Q: Which surface of the target does this binder cover? The target is a bacterial AAA family ATPase, possibly one domain of it, and the binder is a 63-residue minibinder.

Target: MEREGWLLQGRIVILTGPPGTGKTTVAAMVAQRSSLCCSAHMHTDDFYHYLVKGAIPPHLPESQAQNQVVMEAMAQAASRLAQAGYDVVVDGIVGPWFLGPWQAAADKGLAVHYMVLRASKAETERRALHRAKLDPERNLELVETMWAQFCGLGPYEGNVIDTTDQSPEETACTVLERLAARNHLL

Starting design: QDEDEDDKKRKLKSRMNAAMPYYEYVIRRADEDDDDDDDEDDIEEILEKLYEFFKKAEKALKQ

Predicted complex (target, then binder):
Amino acid sequence: MEREGWLLQGRIVILTGPPGTGKTTVAAMVAQRSSLCCSAHMHTDDFYHYLVKGAIPPHLPESQAQNQVVMEAMAQAASRLAQAGYDVVVDGIVGPWFLGPWQAAADKGLAVHYMVLRASKAETERRALHRAKLDPERNLELVETMWAQFCGLGPYEGNVIDTTDQSPEETACTVLERLAARNHLL
Amino acid sequence: QDEDEDDKKRKLKSRMNAAMPYYEYVIRRADEDDDDDDDEDDIEEILEKLYEFFKKAEKALKQ
């Protein structure tokens, strides 16, 4: 159909990184300022919390199959929106070892961008001190450990956006520039 | 047998990764909660369990 022939396929934009990097704020800005006519902002953490009966805390050994299914569900939901022309900004924890379902989407012809937001350890820790409901020392240790998981990313180290000295606005502009340049396609 | 040890570390790293969304969810809920203090003890308990898990996992991965 002629009108359907004018619709461009959307895309998937993965904005990941350790906790405390401003992913959600940046993702909201990127989705709002999309060059596409339609956009969505997906929080990956929500998908774990849709589970009710039989949900397994994701840190337990028996959660492995569940966590794989959850990541696959995220990728399929994002893919369906992208196929309908949406710019789907995926905000959450997607380490390179979880890229399988997202690579599968890219192999089927969707544009899937993978970007990692990461501040310095010191800046990440400083941002974490504003959390009121957790013992500050334990929270800092948690944050350090999670931050370290996003270091040494091998072939994906080039996908990192250093946010140490950036405002969320500056980070969002950088993301939009890299999207336009198609620098970080899977 | 070396494959089994590498597989165990890979699965542990995967669990650490999946636990991070749980941490983010809990922190987000804590930041949004302005009138329901009943959830505060549950939030703290969850964060303590994540802290213990991450400490043990970090140690195991360095061995």
């Amino acid at each position: 159909m002629e009108r359907e022939g004018w619709l461009l396929q959307g895309r998937i934009v993965i904005l990941t990184g350790p906790p405390g990097t401003g992913k959600t704020t940046v993702a909201a800005m990127v989705a709002q300022r999309s060059s596409l006519c339609c956009s969505a902002h997906m929080h990956t953490d929500d998908f774990y919390h849709y589970l009710v009966k039989g949900a397994i805390p994701p840190h337990l050994p028996e959660s492995q199959a569940q966590n794989q299914v959850v990541m696959e569900a995220m990728a399929q939901a994002a893919s369906r929106l992208a196929q309908a022309g949406y710019d789907v900004v995926v905000d959450g924890i997607v380490g390179p070892w979880f890229l399988g379902p997202w690579q599968a989407a890219a192999d089927k012809g969707l544009a899937v961008h993978y970007m990692v937001l990461r501040a310095s350890k010191a800046e990440t820790e400083r941002r974490a001190l504003h959390r009121a409901k957790l013992d500050p020392e334990r929270n800092l240790e948690l944050v350090e450990t999670m931050w370290a998981q996003f270091c040494g990313l091998g072939p994906y180290e080039g996908n990192v956006i250093d946010t140490t000295d950036q405002s969320p606005e500056e980070t969002a502009c950088t993301v939009l520039e890299r999207l336009a340049a198609r620098n970080h396609l899977l | 047998q070396d494959e089994d040890e590498d597989d165990k570390k890979r699965k542990l790293k995967s669990r650490m990764n999946a636990a991070m969304p749980y941490y983010e969810y809990v922190i987000r809920r804590a930041d949004e909660d302005d009138d329901d203090d009943d959830d505060e003890d549950d939030i703290e308990e969850i964060l303590e369990k994540l802290y213990e898990f991450f400490k043990k996992a970090e140690k195991a991965l360095k061995q």

A: The binder's two helices lie across target helices and loops that mix nonpolar patches with charged side chains. The structures are computed, and every verdict on binding comes from a prediction about the interface, not a measurement. Each trial is compared with the working design, the best so far.

Q: How is binding affected by F54→D?

A: Very negatively, the prediction says. On the binder's second helix, F54 rests against target L142, T145 and M146. With aspartate, no reliable bound arrangement emerges, probably because a short, charged side chain cannot cover that largely nonpolar patch.

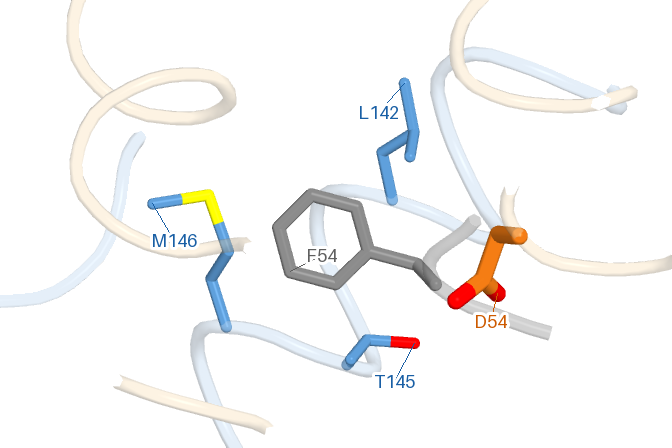
F54→D beside target L142, T145 and M146, with the old side chain gray, the new one orange and target residues blue. Only one of the repeated predictions is pictured each time, with dashes for its possible hydrogen bonds; the text counts only contacts that most of the models share.

Q: Does the L50→Q variant hold the target more tightly?

A: Seemingly not; its predicted grip loosens greatly. Binder L50, also on the second helix, only grazes target H59 and L142, yet the variant cannot be placed with confidence. Such light contacts don't explain the loss; perhaps leucine supports the binder's own fold.

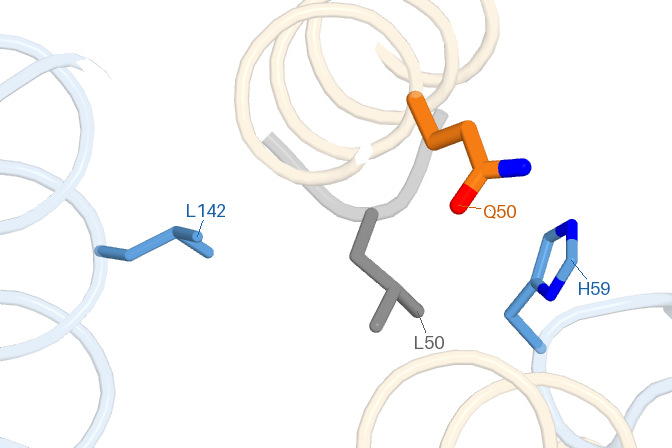
L50→Q laid onto the earlier design's pose, with target H59 and L142.

Q: What is the expected affinity change for S14→Q?

A: An increase. On the binder's first helix, S14 hardly reaches target W97. The longer glutamine hydrogen-bonds to target Q64 and the W97 backbone, and lies against W97 and F98. Binder K13 and N17 also gain hydrogen bonds. These additions seem to outweigh losses that include the salt bridge from binder E24 to target K23. Q14 joins the working design.

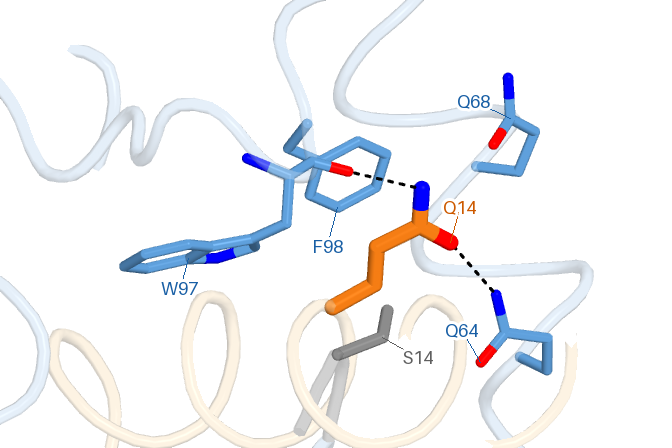
S14→Q with target Q64, Q68, W97 and F98.

Q: Does Q14→F weaken or strengthen the grip?

A: It weakens the predicted grip sharply. Phenylalanine touches target Q64 and F98, but glutamine's hydrogen bonds and its contact with W97 disappear. Despite the aromatic neighbors, this position appears to need a polar tip as well as reach. Q14 stays.

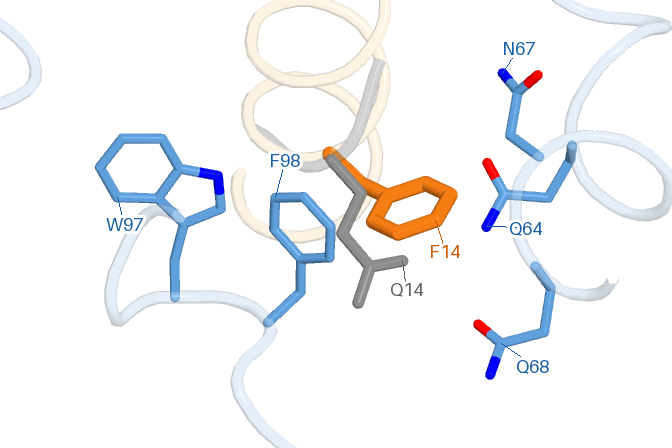
Q14→F with target Q64, N67, Q68, W97 and F98.

Q: I'm deciding whether to order F53→L. Does it bind better or worse than the working design?

A: Worse; predicted binding drops. Both side chains meet target H59 from the second helix, but with leucine, binder A19 and L50 lose touch with that histidine. The larger ring may help seat this part of the interface.

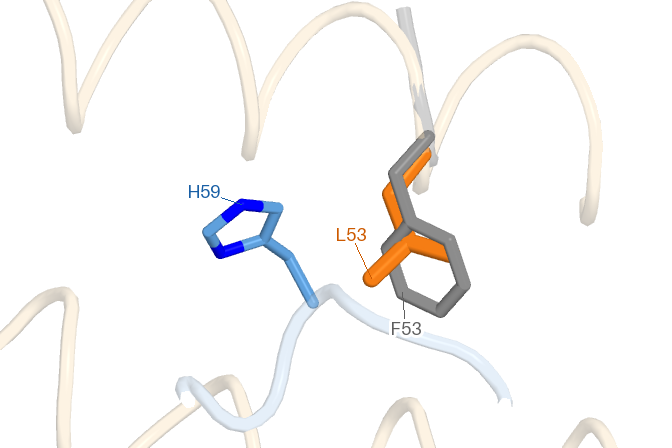
F53→L beside target H59.

Q: If P21→N were made, would binding suffer?

A: No, it is predicted to improve. Binder P21, in the first helix, sits against target D45, Y48 and I93. Asparagine keeps those neighbors and adds hydrogen bonds to target T44 and the backbones of D45 and I93. Its amide probably satisfies polar groups that proline cannot, and removing proline may also ease the helix. The salt bridge from binder E24 to target K23 returns, and N21 is carried forward.

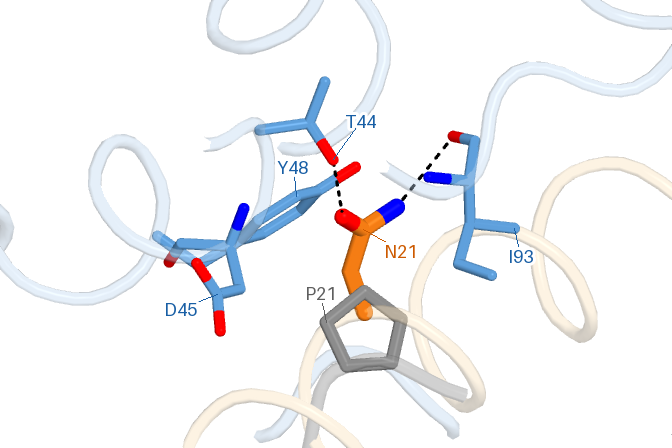
P21→N with target T44, D45, Y48 and I93.

Q: How does N17→S + Y22→K + R29→E affect binding?

A: Negatively, by prediction. All three lie on the first helix. Binder N17 hydrogen-bonds to target W97 and the I93 and G95 backbones while nestling against I93, W97 and F98; serine keeps only the W97 bond. Binder position 22 shifts from target P58 to H49, and position 29 has no lasting contact either way. Losing the asparagine's network is a plausible cause, but the trial doesn't isolate it.

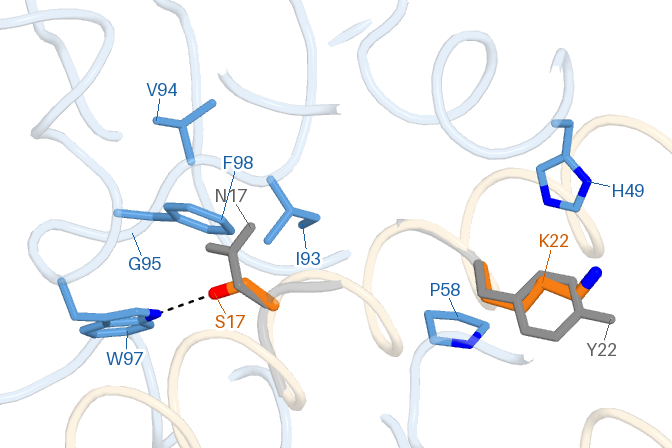
N17→S + Y22→K with target H49, P58, I93, G95, W97 and F98.

Q: Does D33→S give a tighter hold?

A: Seemingly not; the modelled grip stays similar. D33, in the binder's loop, has no stable partner on the target. Serine hydrogen-bonds to target K133 through its own backbone, which needs no particular side chain. The working design keeps D33.

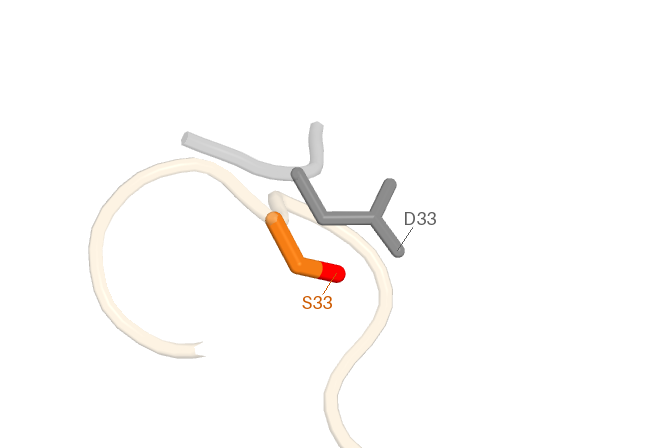
D33→S, with no target residue near enough to draw.

Q: What affinity change is expected for E40→D?

A: None to speak of. Either acid on the second helix forms a salt bridge with target K133, so the shorter one apparently serves equally well.

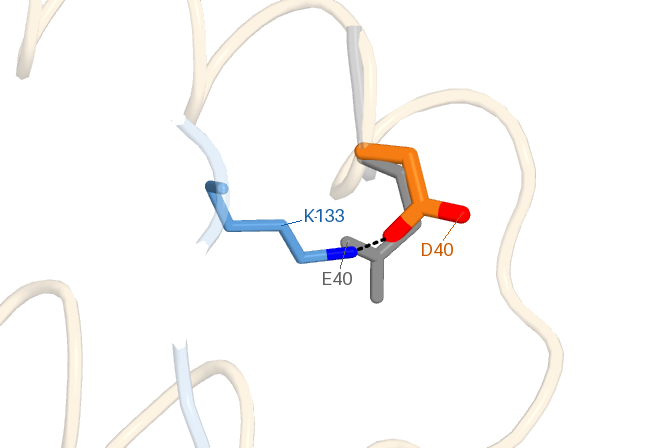
E40→D beside target K133.

Q: Does M16→Y + N17→I + F53→Y strengthen the grip or weaken it?

A: It weakens the computed grip greatly. The tyrosines retain the old contacts, position 16 with target Q149 and position 53 with target H59. Isoleucine still fits against target I93, W97 and F98 but cannot make asparagine's side-chain hydrogen bonds. Binder K13 and R15 also lose bonds to target W97 and H59, respectively. Suspicion again falls on replacing N17, though either tyrosine could contribute.

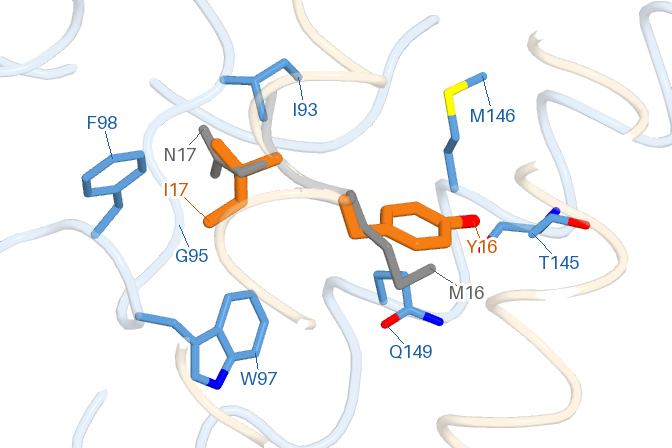
M16→Y + N17→I with target I93, G95, W97, F98 and Q149.

Q: Would R10→L + Y22→E + Y51→L bind better or worse than the working design?

A: Better; predicted binding improves. On the first helix, L10 settles against target W97, which arginine only brushes, and E22 trades tyrosine's contact with target P58 for a hydrogen bond to H49. On the second, L51 lies against target E141 and L142, giving up contact with R138 and a hydrogen bond to E141. Better nonpolar fit and the new polar bond may both help, but no single substitution can take the credit. All three enter the working design.

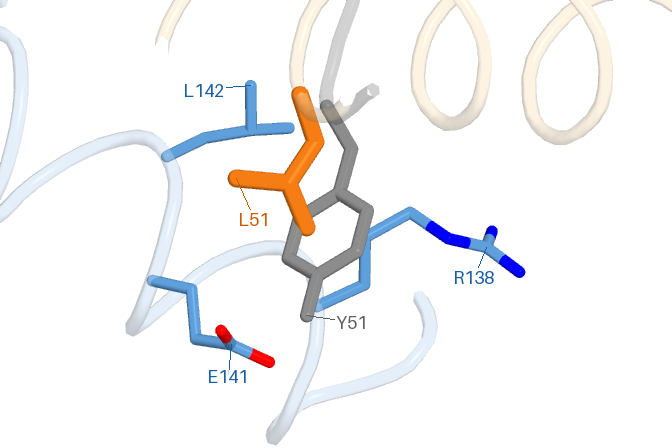
Y51→L with target R138, E141 and L142.

Q: Would binding suffer with E48→K?

A: No, it is expected to hold steady. Binder E48, on the second helix, now only skims target R138, and lysine leans against that arginine. Tolerance of a reversed charge suggests that this position contributes little.

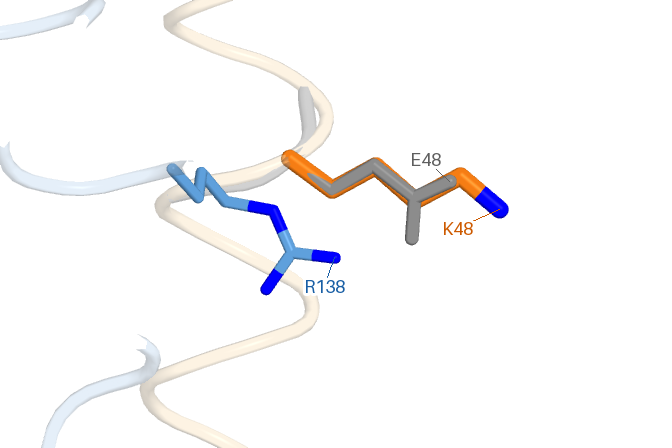
E48→K beside target R138.

Q: How is binding affected by L47→F?

A: It isn't, really, in the prediction. Binder L47 meets target L142 from the second helix, and phenylalanine also reaches L134 and R138. Binder E44, however, ends up near the like-charged target D135, which might offset the broader contact.

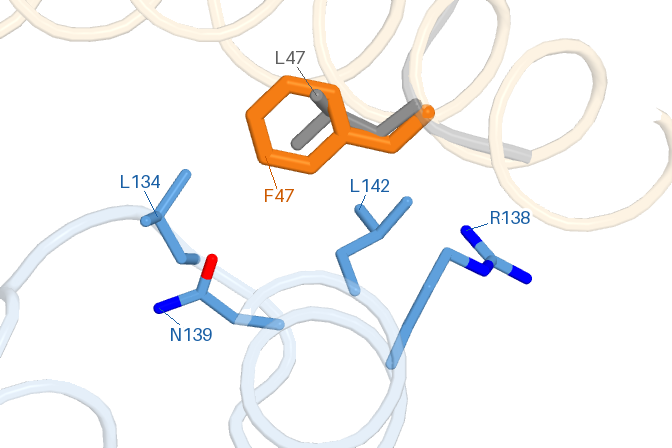
L47→F with target L134, R138, N139 and L142.

Q: Does the I43→Y variant hold on more tightly?

A: Seemingly not; its predicted grip is similar. On the second helix, I43 just brushes target L134, and tyrosine finds no consistent contact. The added bulk seems to go unused.

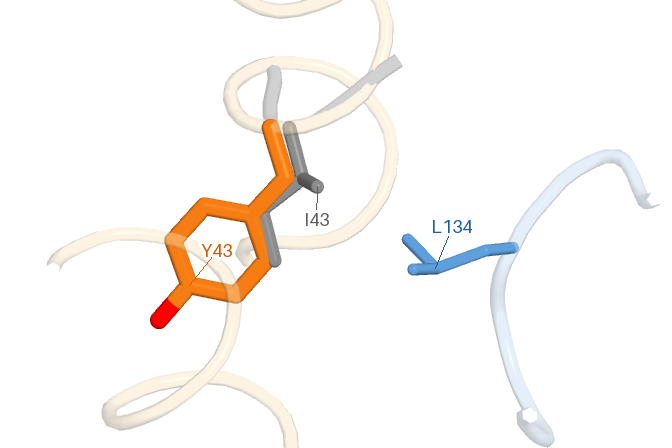
I43→Y beside target L134.

Q: What is the expected affinity change for I27→M + D38→E + E48→K?

A: Essentially none. On the first helix, methionine covers target R131 and L134 just as isoleucine does. On the second, neither acid at position 38 engages the target steadily, and K48 touches target R138 at the price of bringing positive charges together. None is carried forward.

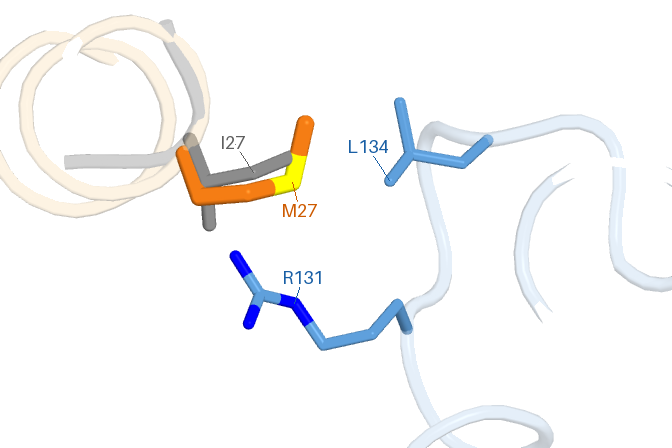
I27→M with target R131 and L134.

Q: Does E44→Q weaken or strengthen the grip?

A: Neither; the computed grip is essentially unchanged. From the second helix, E44 forms a salt bridge with target R138 and a hydrogen bond to the D135 backbone. Glutamine only grazes target K133, L134 and D135, but binder E48 picks up a bridge to R138, which may compensate.

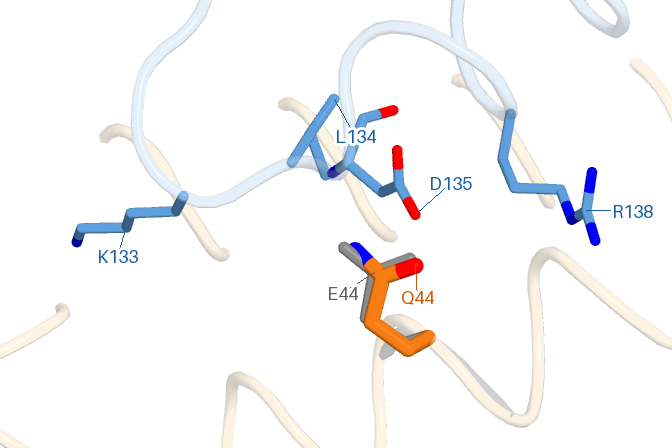
E44→Q with target K133, L134, D135 and R138.

Q: Before I order R28→Q, does it bind better or worse?

A: Neither; it is predicted to be about the same. Binder R28, on the first helix, touches target H43 and forms salt bridges with D45 and D46, whereas glutamine scarcely reaches D45. The contacts don't readily explain why this costs so little, though salt bridges exposed to water often bring little net benefit.

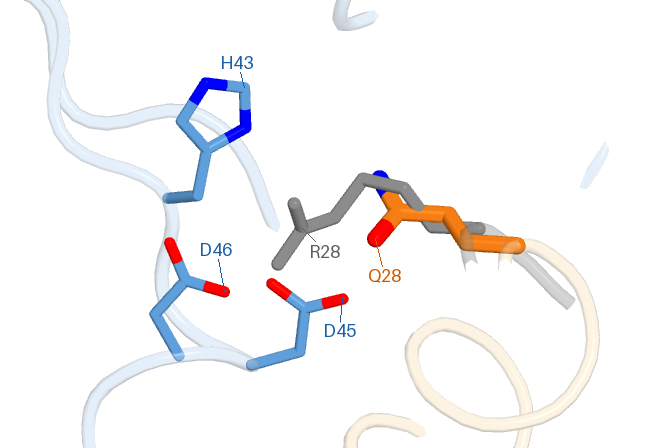
R28→Q with target H43, D45 and D46.

Q: Which design comes out best overall?

A: The one carrying R10→L + S14→Q + P21→N + Y22→E + Y51→L. It is predicted to bind far better than the start, with a confidently modelled interface.

Final design: QDEDEDDKKLKLKQRMNAAMNEYEYVIRRADEDDDDDDDEDDIEEILEKLLEFFKKAEKALKQ

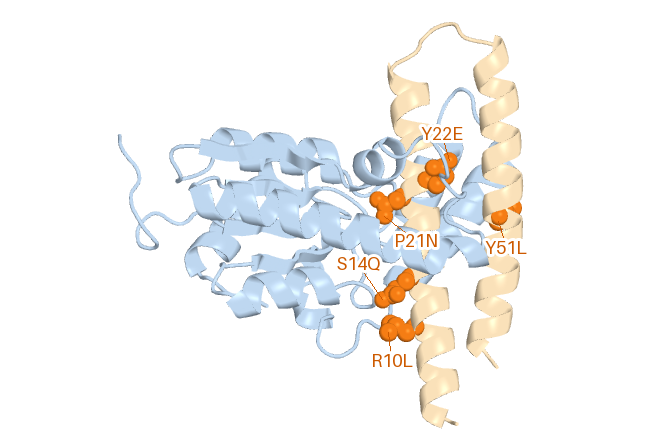
The whole final complex, with the target pale blue, the binder pale orange and side chains that differ from the start as orange spheres.

Q: What does this target want from a binder?

A: The predictions favor first-helix amides that both fit closely and hydrogen-bond to the target's backbone: binder Q14 at target W97, N17 at target I93 and G95, and N21 at target D45 and I93. The case for N17 is less direct, since it changes only alongside other residues.

On the second helix, they favor phenylalanine at 54 against target L142, T145 and M146, phenylalanine at 53 against target H59, and leucine at 50. Binder L10, E22 and L51 are favored as a group.

They argue against aspartate at binder position 54, glutamine at 50, leucine at 53 and phenylalanine at 14, and against the combinations that remove N17. Adding bulk or adjusting charges near target K133 through R138 brings no clear predicted gain, even where contacts are added.